Client: The target is bacterial translational initiation factor 1: MEIFGGIVERGEVSQVHQDGYIISSLDRNGIITRPIKPVGTESYKAGDRVYYFIFNDGTGRIICGM

The starting nanobody, numbered sequentially, is: QVQLQESGGGLVQAGGSLRLSCAASGSISSFVAIDWDRQAPGKQRELVATILSSGKTNYADSVKGRFTISRDNAKNTVYLQMNSLKPEDTAVYYCNALKISSSRRVYQYWGQGTQVTVSS

Predicted structure:
């Protein structure tokens, strides 16, 4: 099955969670993700700016730091 | 549109090895990341290994030192070498790939999965 609808956005880490990172969108007001994991090996802390995406089902990943 | 097909699964005794393959119908050089995930019956699917376009790799703690992800761009194929297999590695293994277009759209493609069964 193929999933479409994700767009790369800018975000800020709002919370470090045991299941990943909660991202607040810098491109869309009021968008806050569920915990999502990086595609890479980098660690992040609250306040870090990142490129990320989410699909319509709420799944997504952090691509890299800004 | 890209199609992914896994192969190489099967029945193996604990301590054994298998190599899984994920063959893509198009070029894999344009994917930003290619993952292997696995799902055991009654469990949530979990990320096992990732290879990035840069060649960097990442592994779940449960498989570090035992599994190796690699790619062959000329064959449009990604591999998962699984060594020192344990019964808890029994699962359906899926490959999936992320592509980001020039318009920043993200596409994710999944294979159909290949069964790995590790007997004690």
């Amino acid at each position: 099955m193929e999933i479409f609808g994700g767009i790369v956005e800018r975000g800020e880490v709002s919370q470090v969670h045991q299941d990943g990172y909660i991202i607040s969108s810098l491109d869309r007001n009021g968008i806050i993700t569920r915990p999502i994991k990086p595609v890479g090996t980098e660690s992040y802390k609250a306040g870090d700016r990142v490129y990320y995406f989410i699909f319509n089902d709420g799944t997504g990943r952090i691509i890299c730091g800004m | 549109q890209v199609q992914l097909q896994e192969s190489g699964g099967g029945l193996v005794q604990a301590g054994g090895s298998l190599r899984l393959s994920c063959a893509a119908s198009g070029s894999i050089s344009s994917f930003v990341a290619i993952d292997w995930d696995r799902q055991a019956p009654g469990k949530q699917r979990e990320l096992v290994a990732t290879i990035l376009s840069s060649g960097k790799t990442n592994y779940a703690d449960s498989v570090k030192g035992r599994f190796t992800i690699s790619r062959d761009n000329a064959k449009n194929t990604v591999y998962l070498q699984m060594n020192s297999l344990k019964p808890e590695d029994t699962a359906v293994y899926y490959c999936n790939a992320l592509k980001i277009s020039s318009s920043r759209r993200v596409y994710q493609y999944w294979g159909q999965g290949t069964q790995v069964t590790v007997s004690s």

Consultant: All structures and binding effects here are computed predictions, with no experimental measurement behind them.

Client: What happens with L52E in the binder's CDR2 and V106L in its CDR3?

Consultant: Predicted affinity falls sharply. Originally, Leu52 rests on target Val39, while Val106 forms a backbone hydrogen bond with target Gly6 and nestles against Gly6, Ile7, Phe53 and Phe55. The variant has no reliable pose. Either a charge beside valine or crowding near the rings could be responsible.

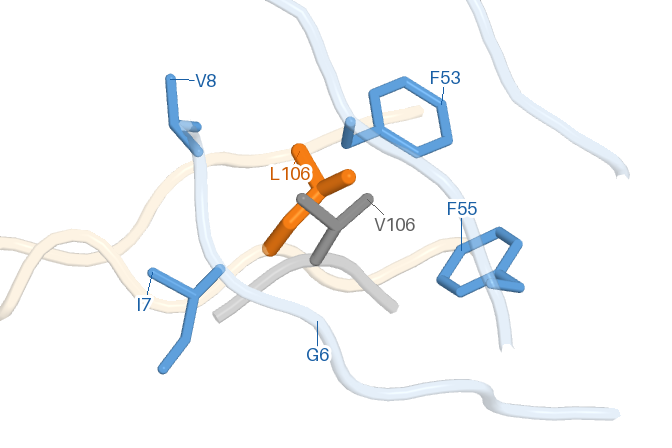
V106L near target Gly6, Ile7, Val8, Phe53 and Phe55, with the old side chain gray, the new one orange and the target blue. Each close-up shows one of several predicted models, with close polar atoms joined by dashes; the text follows the consensus of the predictions, so the two can differ.

Client: And R105I with Y109P, both in CDR3?

Consultant: This variant is predicted to bind far worse, and cannot be placed with confidence. Arg105 only grazes target Gly6 and Ile7, and Tyr109 target Glu2. Proline might distort the binder's backbone, but its effect isn't isolated.

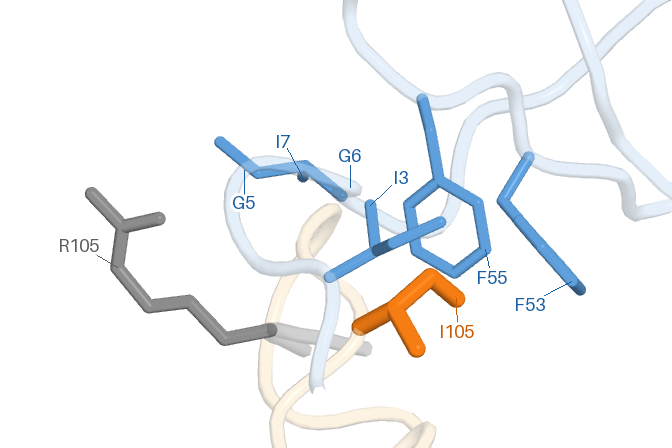
R105I, overlaid on the earlier design's pose, near target Gly5, Gly6 and Ile7.

Client: What about Y107L in CDR3?

Consultant: Predicted binding is essentially unchanged. Tyrosine brushes target Ile3 and Phe4, and leucine brushes those and Gly5, so the ring seems dispensable. The starting design remains the incumbent.

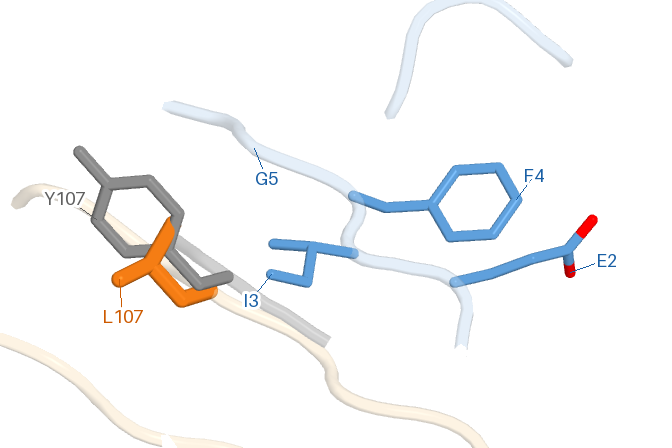
Y107L beside target Glu2, Ile3, Phe4 and Gly5.

Client: How does S101T, in the same loop, fare?

Consultant: It is predicted to bind better and becomes the incumbent. Neither serine nor threonine touches the target consistently, so contacts don't explain the gain. Threonine's branched side chain may steady the loop.

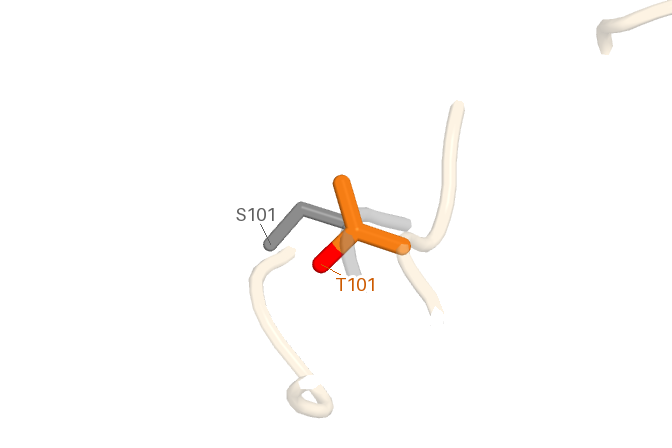
S101T, with no target residue near enough to draw.

Client: And K56S in CDR2?

Consultant: Predicted affinity stays about level, so Lys56 is retained. Neither residue makes lasting contact with the target. Binder Asn58 gains a hydrogen bond to the backbone of target Val39, without evident benefit.

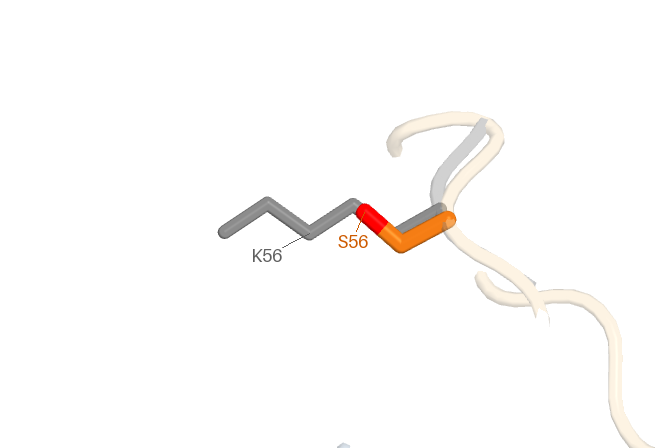
K56S, with no target residue within drawing range.

Client: What does N58A in CDR2 do alongside R104K in CDR3?

Consultant: The pair is predicted to diminish binding. Lys104 preserves arginine's packing and backbone hydrogen bond with target Val8, but Ala58 scarcely reaches target Thr41, where asparagine sits snugly. Binder Trp110 gains contact with target Phe4, while binder Gln1 and Leu52 lose target Ile3 and Val39, respectively. A looser CDR2 is a plausible cause, though neither substitution can be singled out.

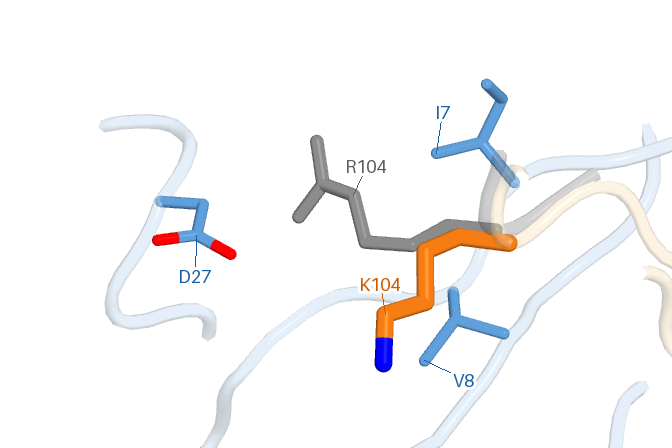
R104K near target Ile7, Val8 and Asp27.

Client: What about A33F in CDR1?

Consultant: Predicted binding is reduced, and the incumbent stands. Alanine just skims target Val39, whereas phenylalanine presses against Val39 and Arg61. Meanwhile, binder Arg104 stops packing against target Val8. Added local contact may cost fit elsewhere in this design, but the contacts don't settle it.

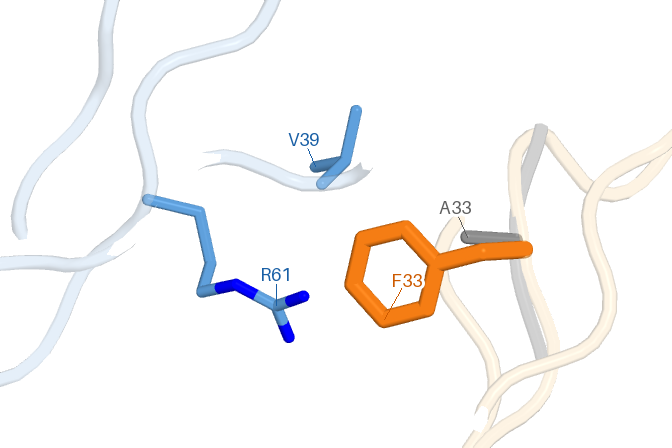
A33F beside target Val39 and Arg61.

Client: And V32M in CDR1 with L98I in CDR3?

Consultant: Predicted affinity rises, and both join S101T in the incumbent. Val32 has no stable contact, but the longer methionine reaches target Val39. Ile98, like leucine, lies against target Phe53. Binder Leu47 now packs against target Arg61, binder Thr50 hydrogen-bonds to that arginine, and binder Asn58 bonds to the backbone of target Gly40. This suggests a closer overall fit, with the credit belonging to the pair.

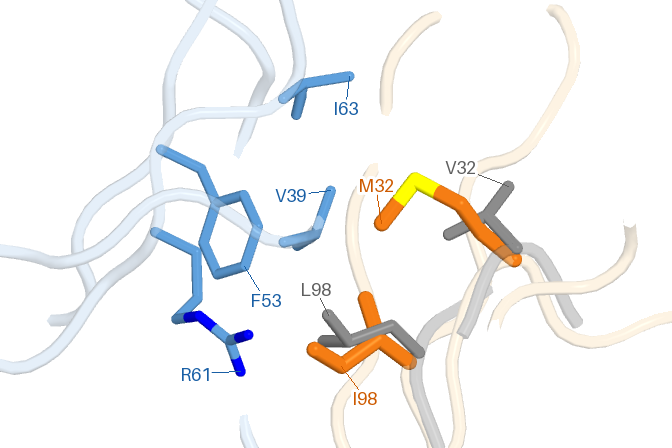
V32M and L98I among target Val39, Phe53, Arg61 and Ile63.

Client: What does Y107K do?

Consultant: It is predicted to bind much worse. Tyrosine lightly touches target Phe4 and Gly5; lysine lightly touches Glu2, Ile3 and Phe4. Binder Gln3, Val106 and Trp110 lose their packing with target Met1, Ile7 and Glu2, respectively. Since leucine is tolerated here, the likely trouble is a charge beside a largely nonpolar stretch.

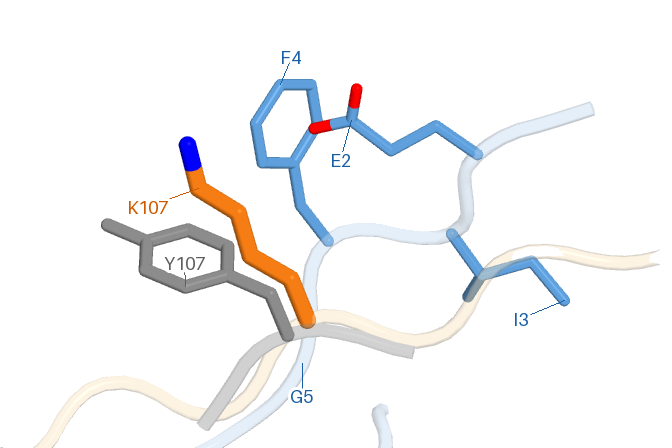
Y107K beside target Glu2, Ile3, Phe4 and Gly5.

Client: And I100A in CDR3?

Consultant: Predicted binding is greatly reduced. Isoleucine spans target Val8 and Ile63, while alanine holds on to neither. Binder Tyr107 gains target Gly5, but binder Arg104 loses packing with target Val8, as does binder Val106 with target Gly6 and Ile7. Ile100 appears to be a hydrophobic anchor that also seats its neighbours.

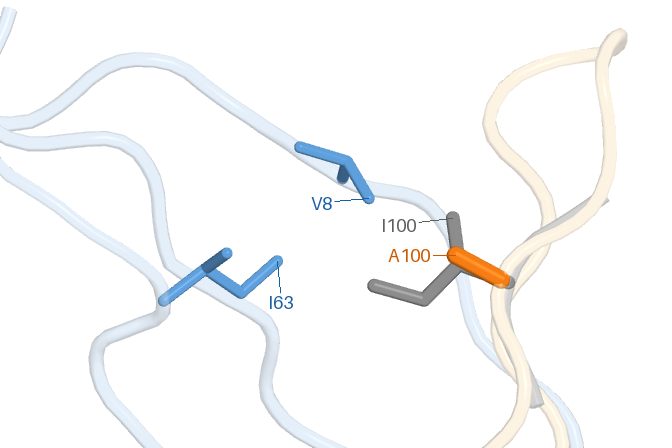
I100A facing target Val8 and Ile63.

Client: How about R105K?

Consultant: There is no real change in predicted binding, and Arg105 stays. Arginine skims target Gly6 and Ile7, and lysine only Gly6. Keeping the charge at such a peripheral position probably disturbs little.

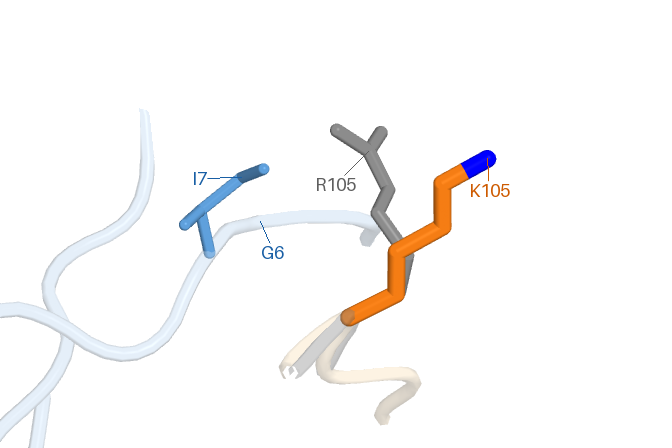
R105K near target Gly6 and Ile7.

Client: What happens with Q108I in CDR3?

Consultant: Predicted affinity falls steeply. Gln108 lies against target Phe55 and pairs its backbone with that of target Phe4 through a hydrogen bond. With isoleucine, no dependable pose emerges. Branching close to the backbone may fit poorly here, but there are no new contacts to confirm that.

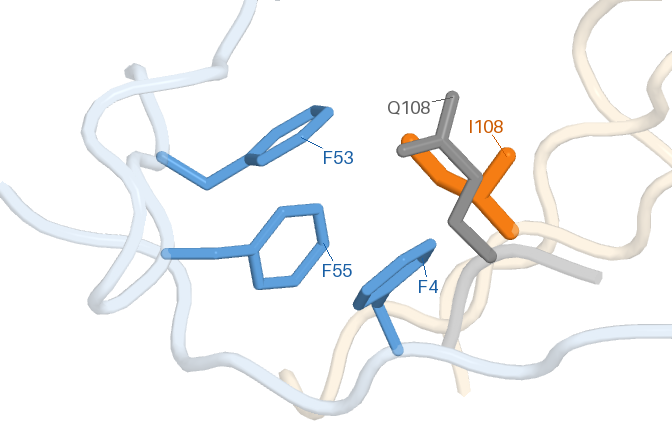
Q108I near target Phe4, Phe53 and Phe55.

Client: And R104L?

Consultant: It is predicted to bind about equally well, so the incumbent keeps arginine. Leucine retains both the packing and the backbone hydrogen bond with target Val8. Neither interaction requires a positive charge, which may explain the tolerance.

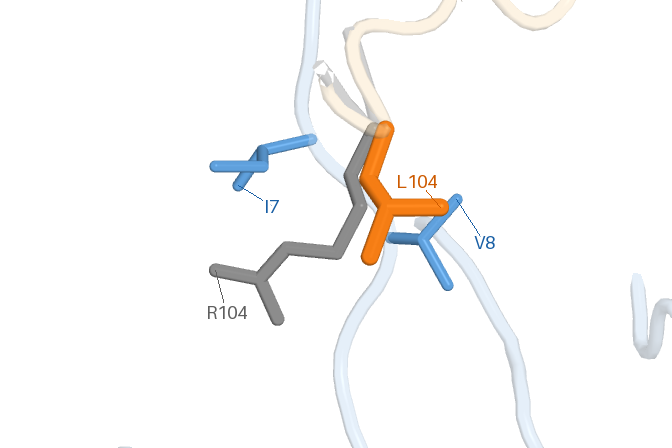
R104L beside target Ile7 and Val8.

Client: What does A33F do on the present incumbent?

Consultant: Here it is predicted to boost binding, and it is carried forward. Ala33 has no persistent contact in this design, while phenylalanine meets target Val39, Phe53 and Arg61. Binder Met32 gives up target Val39, and binder Leu47 gives up target Arg61. Only V32M and L98I distinguish this from the earlier A33F variant, so together they may let the ring reach target Phe53, a suitable aromatic partner.

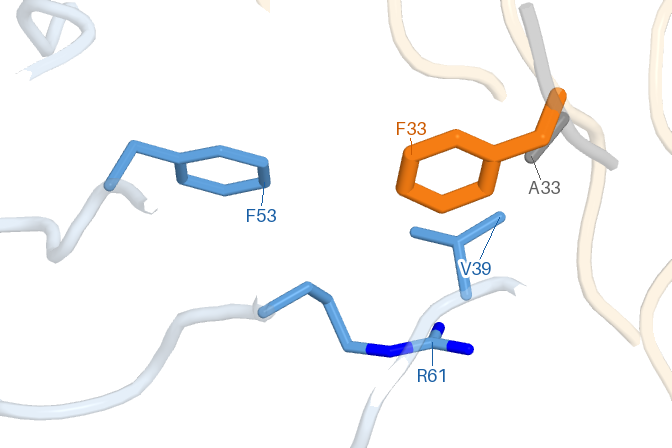
A33F among target Val39, Phe53 and Arg61.

Client: What about V106Y?

Consultant: That variant is predicted to bind far worse. Tyrosine keeps valine's contacts, adds target Gly5 and Val8, and hydrogen-bonds to the backbone of target Ile54. Binder Leu52 also gains target Gly40. However, binder Arg104 trades its packing against target Val8 for a salt bridge with target Asp27, close to the like-charged target Arg10. The bulky ring may strain the loop more than its contacts repay.

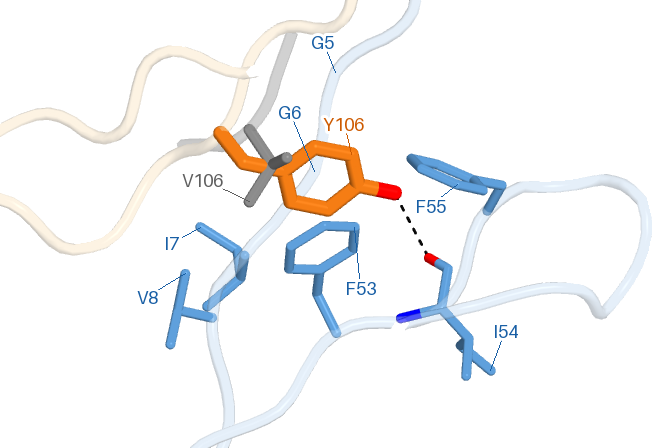
V106Y among target Gly6, Ile7, Val8, Phe53, Ile54 and Phe55.

Client: And L52F with V106N?

Consultant: Predicted binding is severely reduced. Leu52's contact with target Val39 and Val106's fit against target Gly6, Ile7, Phe53 and Phe55 give way to an uncertain pose. Polar asparagine probably suits that nonpolar site badly, though the larger residue at binder position 52 could contribute.

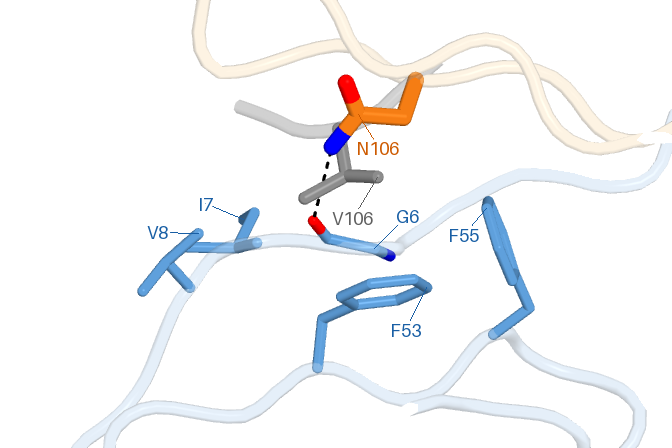
V106N near target Gly6, Ile7, Val8, Phe53 and Phe55.

Client: How does I100F fare?

Consultant: It is predicted to diminish binding greatly. Phenylalanine keeps isoleucine's contacts with target Val8 and Ile63 and adds Phe53, but binder Arg104 loses its packing against target Val8. Taken with the alanine result, this suggests a site that needs a particular size and shape.

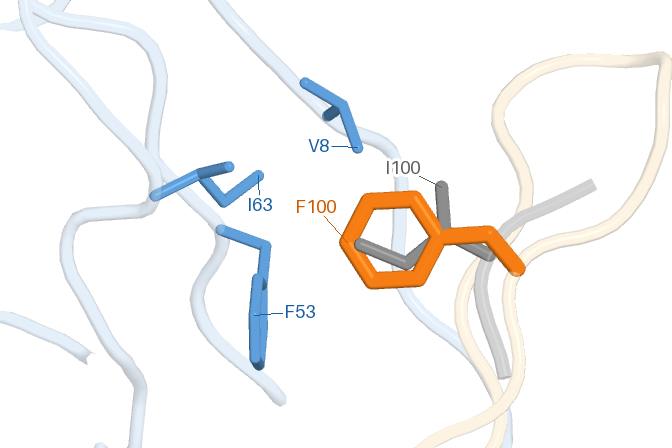
I100F facing target Val8, Phe53 and Ile63.

Client: Which design comes out best overall?

Consultant: The one carrying V32M, A33F, L98I and S101T. It is predicted to bind far better than the start, with moderate confidence in the modelled interface. Its sequence is: QVQLQESGGGLVQAGGSLRLSCAASGSISSFMFIDWDRQAPGKQRELVATILSSGKTNYADSVKGRFTISRDNAKNTVYLQMNSLKPEDTAVYYCNAIKITSSRRVYQYWGQGTQVTVSS

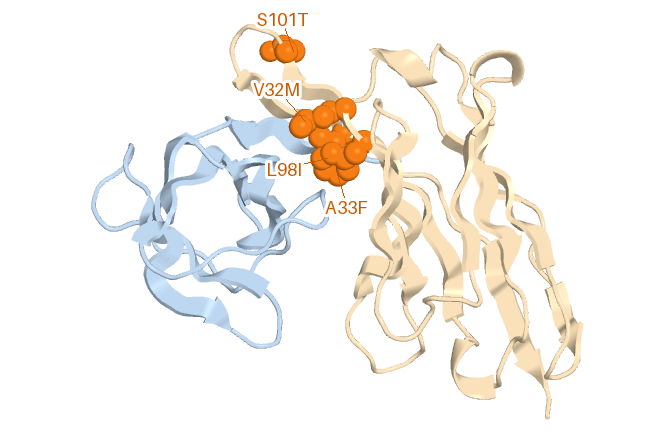
The final complex, with the target pale blue, the binder pale orange and side chains that differ from the start as orange spheres.

Client: So what does this target want from a binder?

Consultant: The predictions favor a CDR3 running along the target's N-terminal strand, with backbone hydrogen bonds from binder Arg104, Val106, Gln108 and framework Trp110 to target Val8, Gly6, Phe4 and Glu2, respectively. They favor modestly sized aliphatic side chains on the nonpolar face: binder Ile98 and Val106 against target Phe53 and Phe55, and binder Ile100 against target Val8 and Ile63.

In the binder, aromatic Phe33 is favored in the company of Met32 and Ile98, and Thr101 helps without direct contact. Binder Asp35 offers target Arg61 a salt bridge and Thr50 offers it a hydrogen bond, while binder Leu52 and Asn58 cover target Val39 through Thr41.

Binder positions 104 and 107 tolerate leucine, 105 lysine and 56 serine. The predictions argue against alanine or phenylalanine at 100, tyrosine at 106, lysine at 107 and isoleucine at 108. Other replacements at 106, those at 52 and 58, and proline at 109 are suspect, though only from paired substitutions. Extra contacts alone are a poor guide, since the favored side chains also seem to need to fit with their neighbours.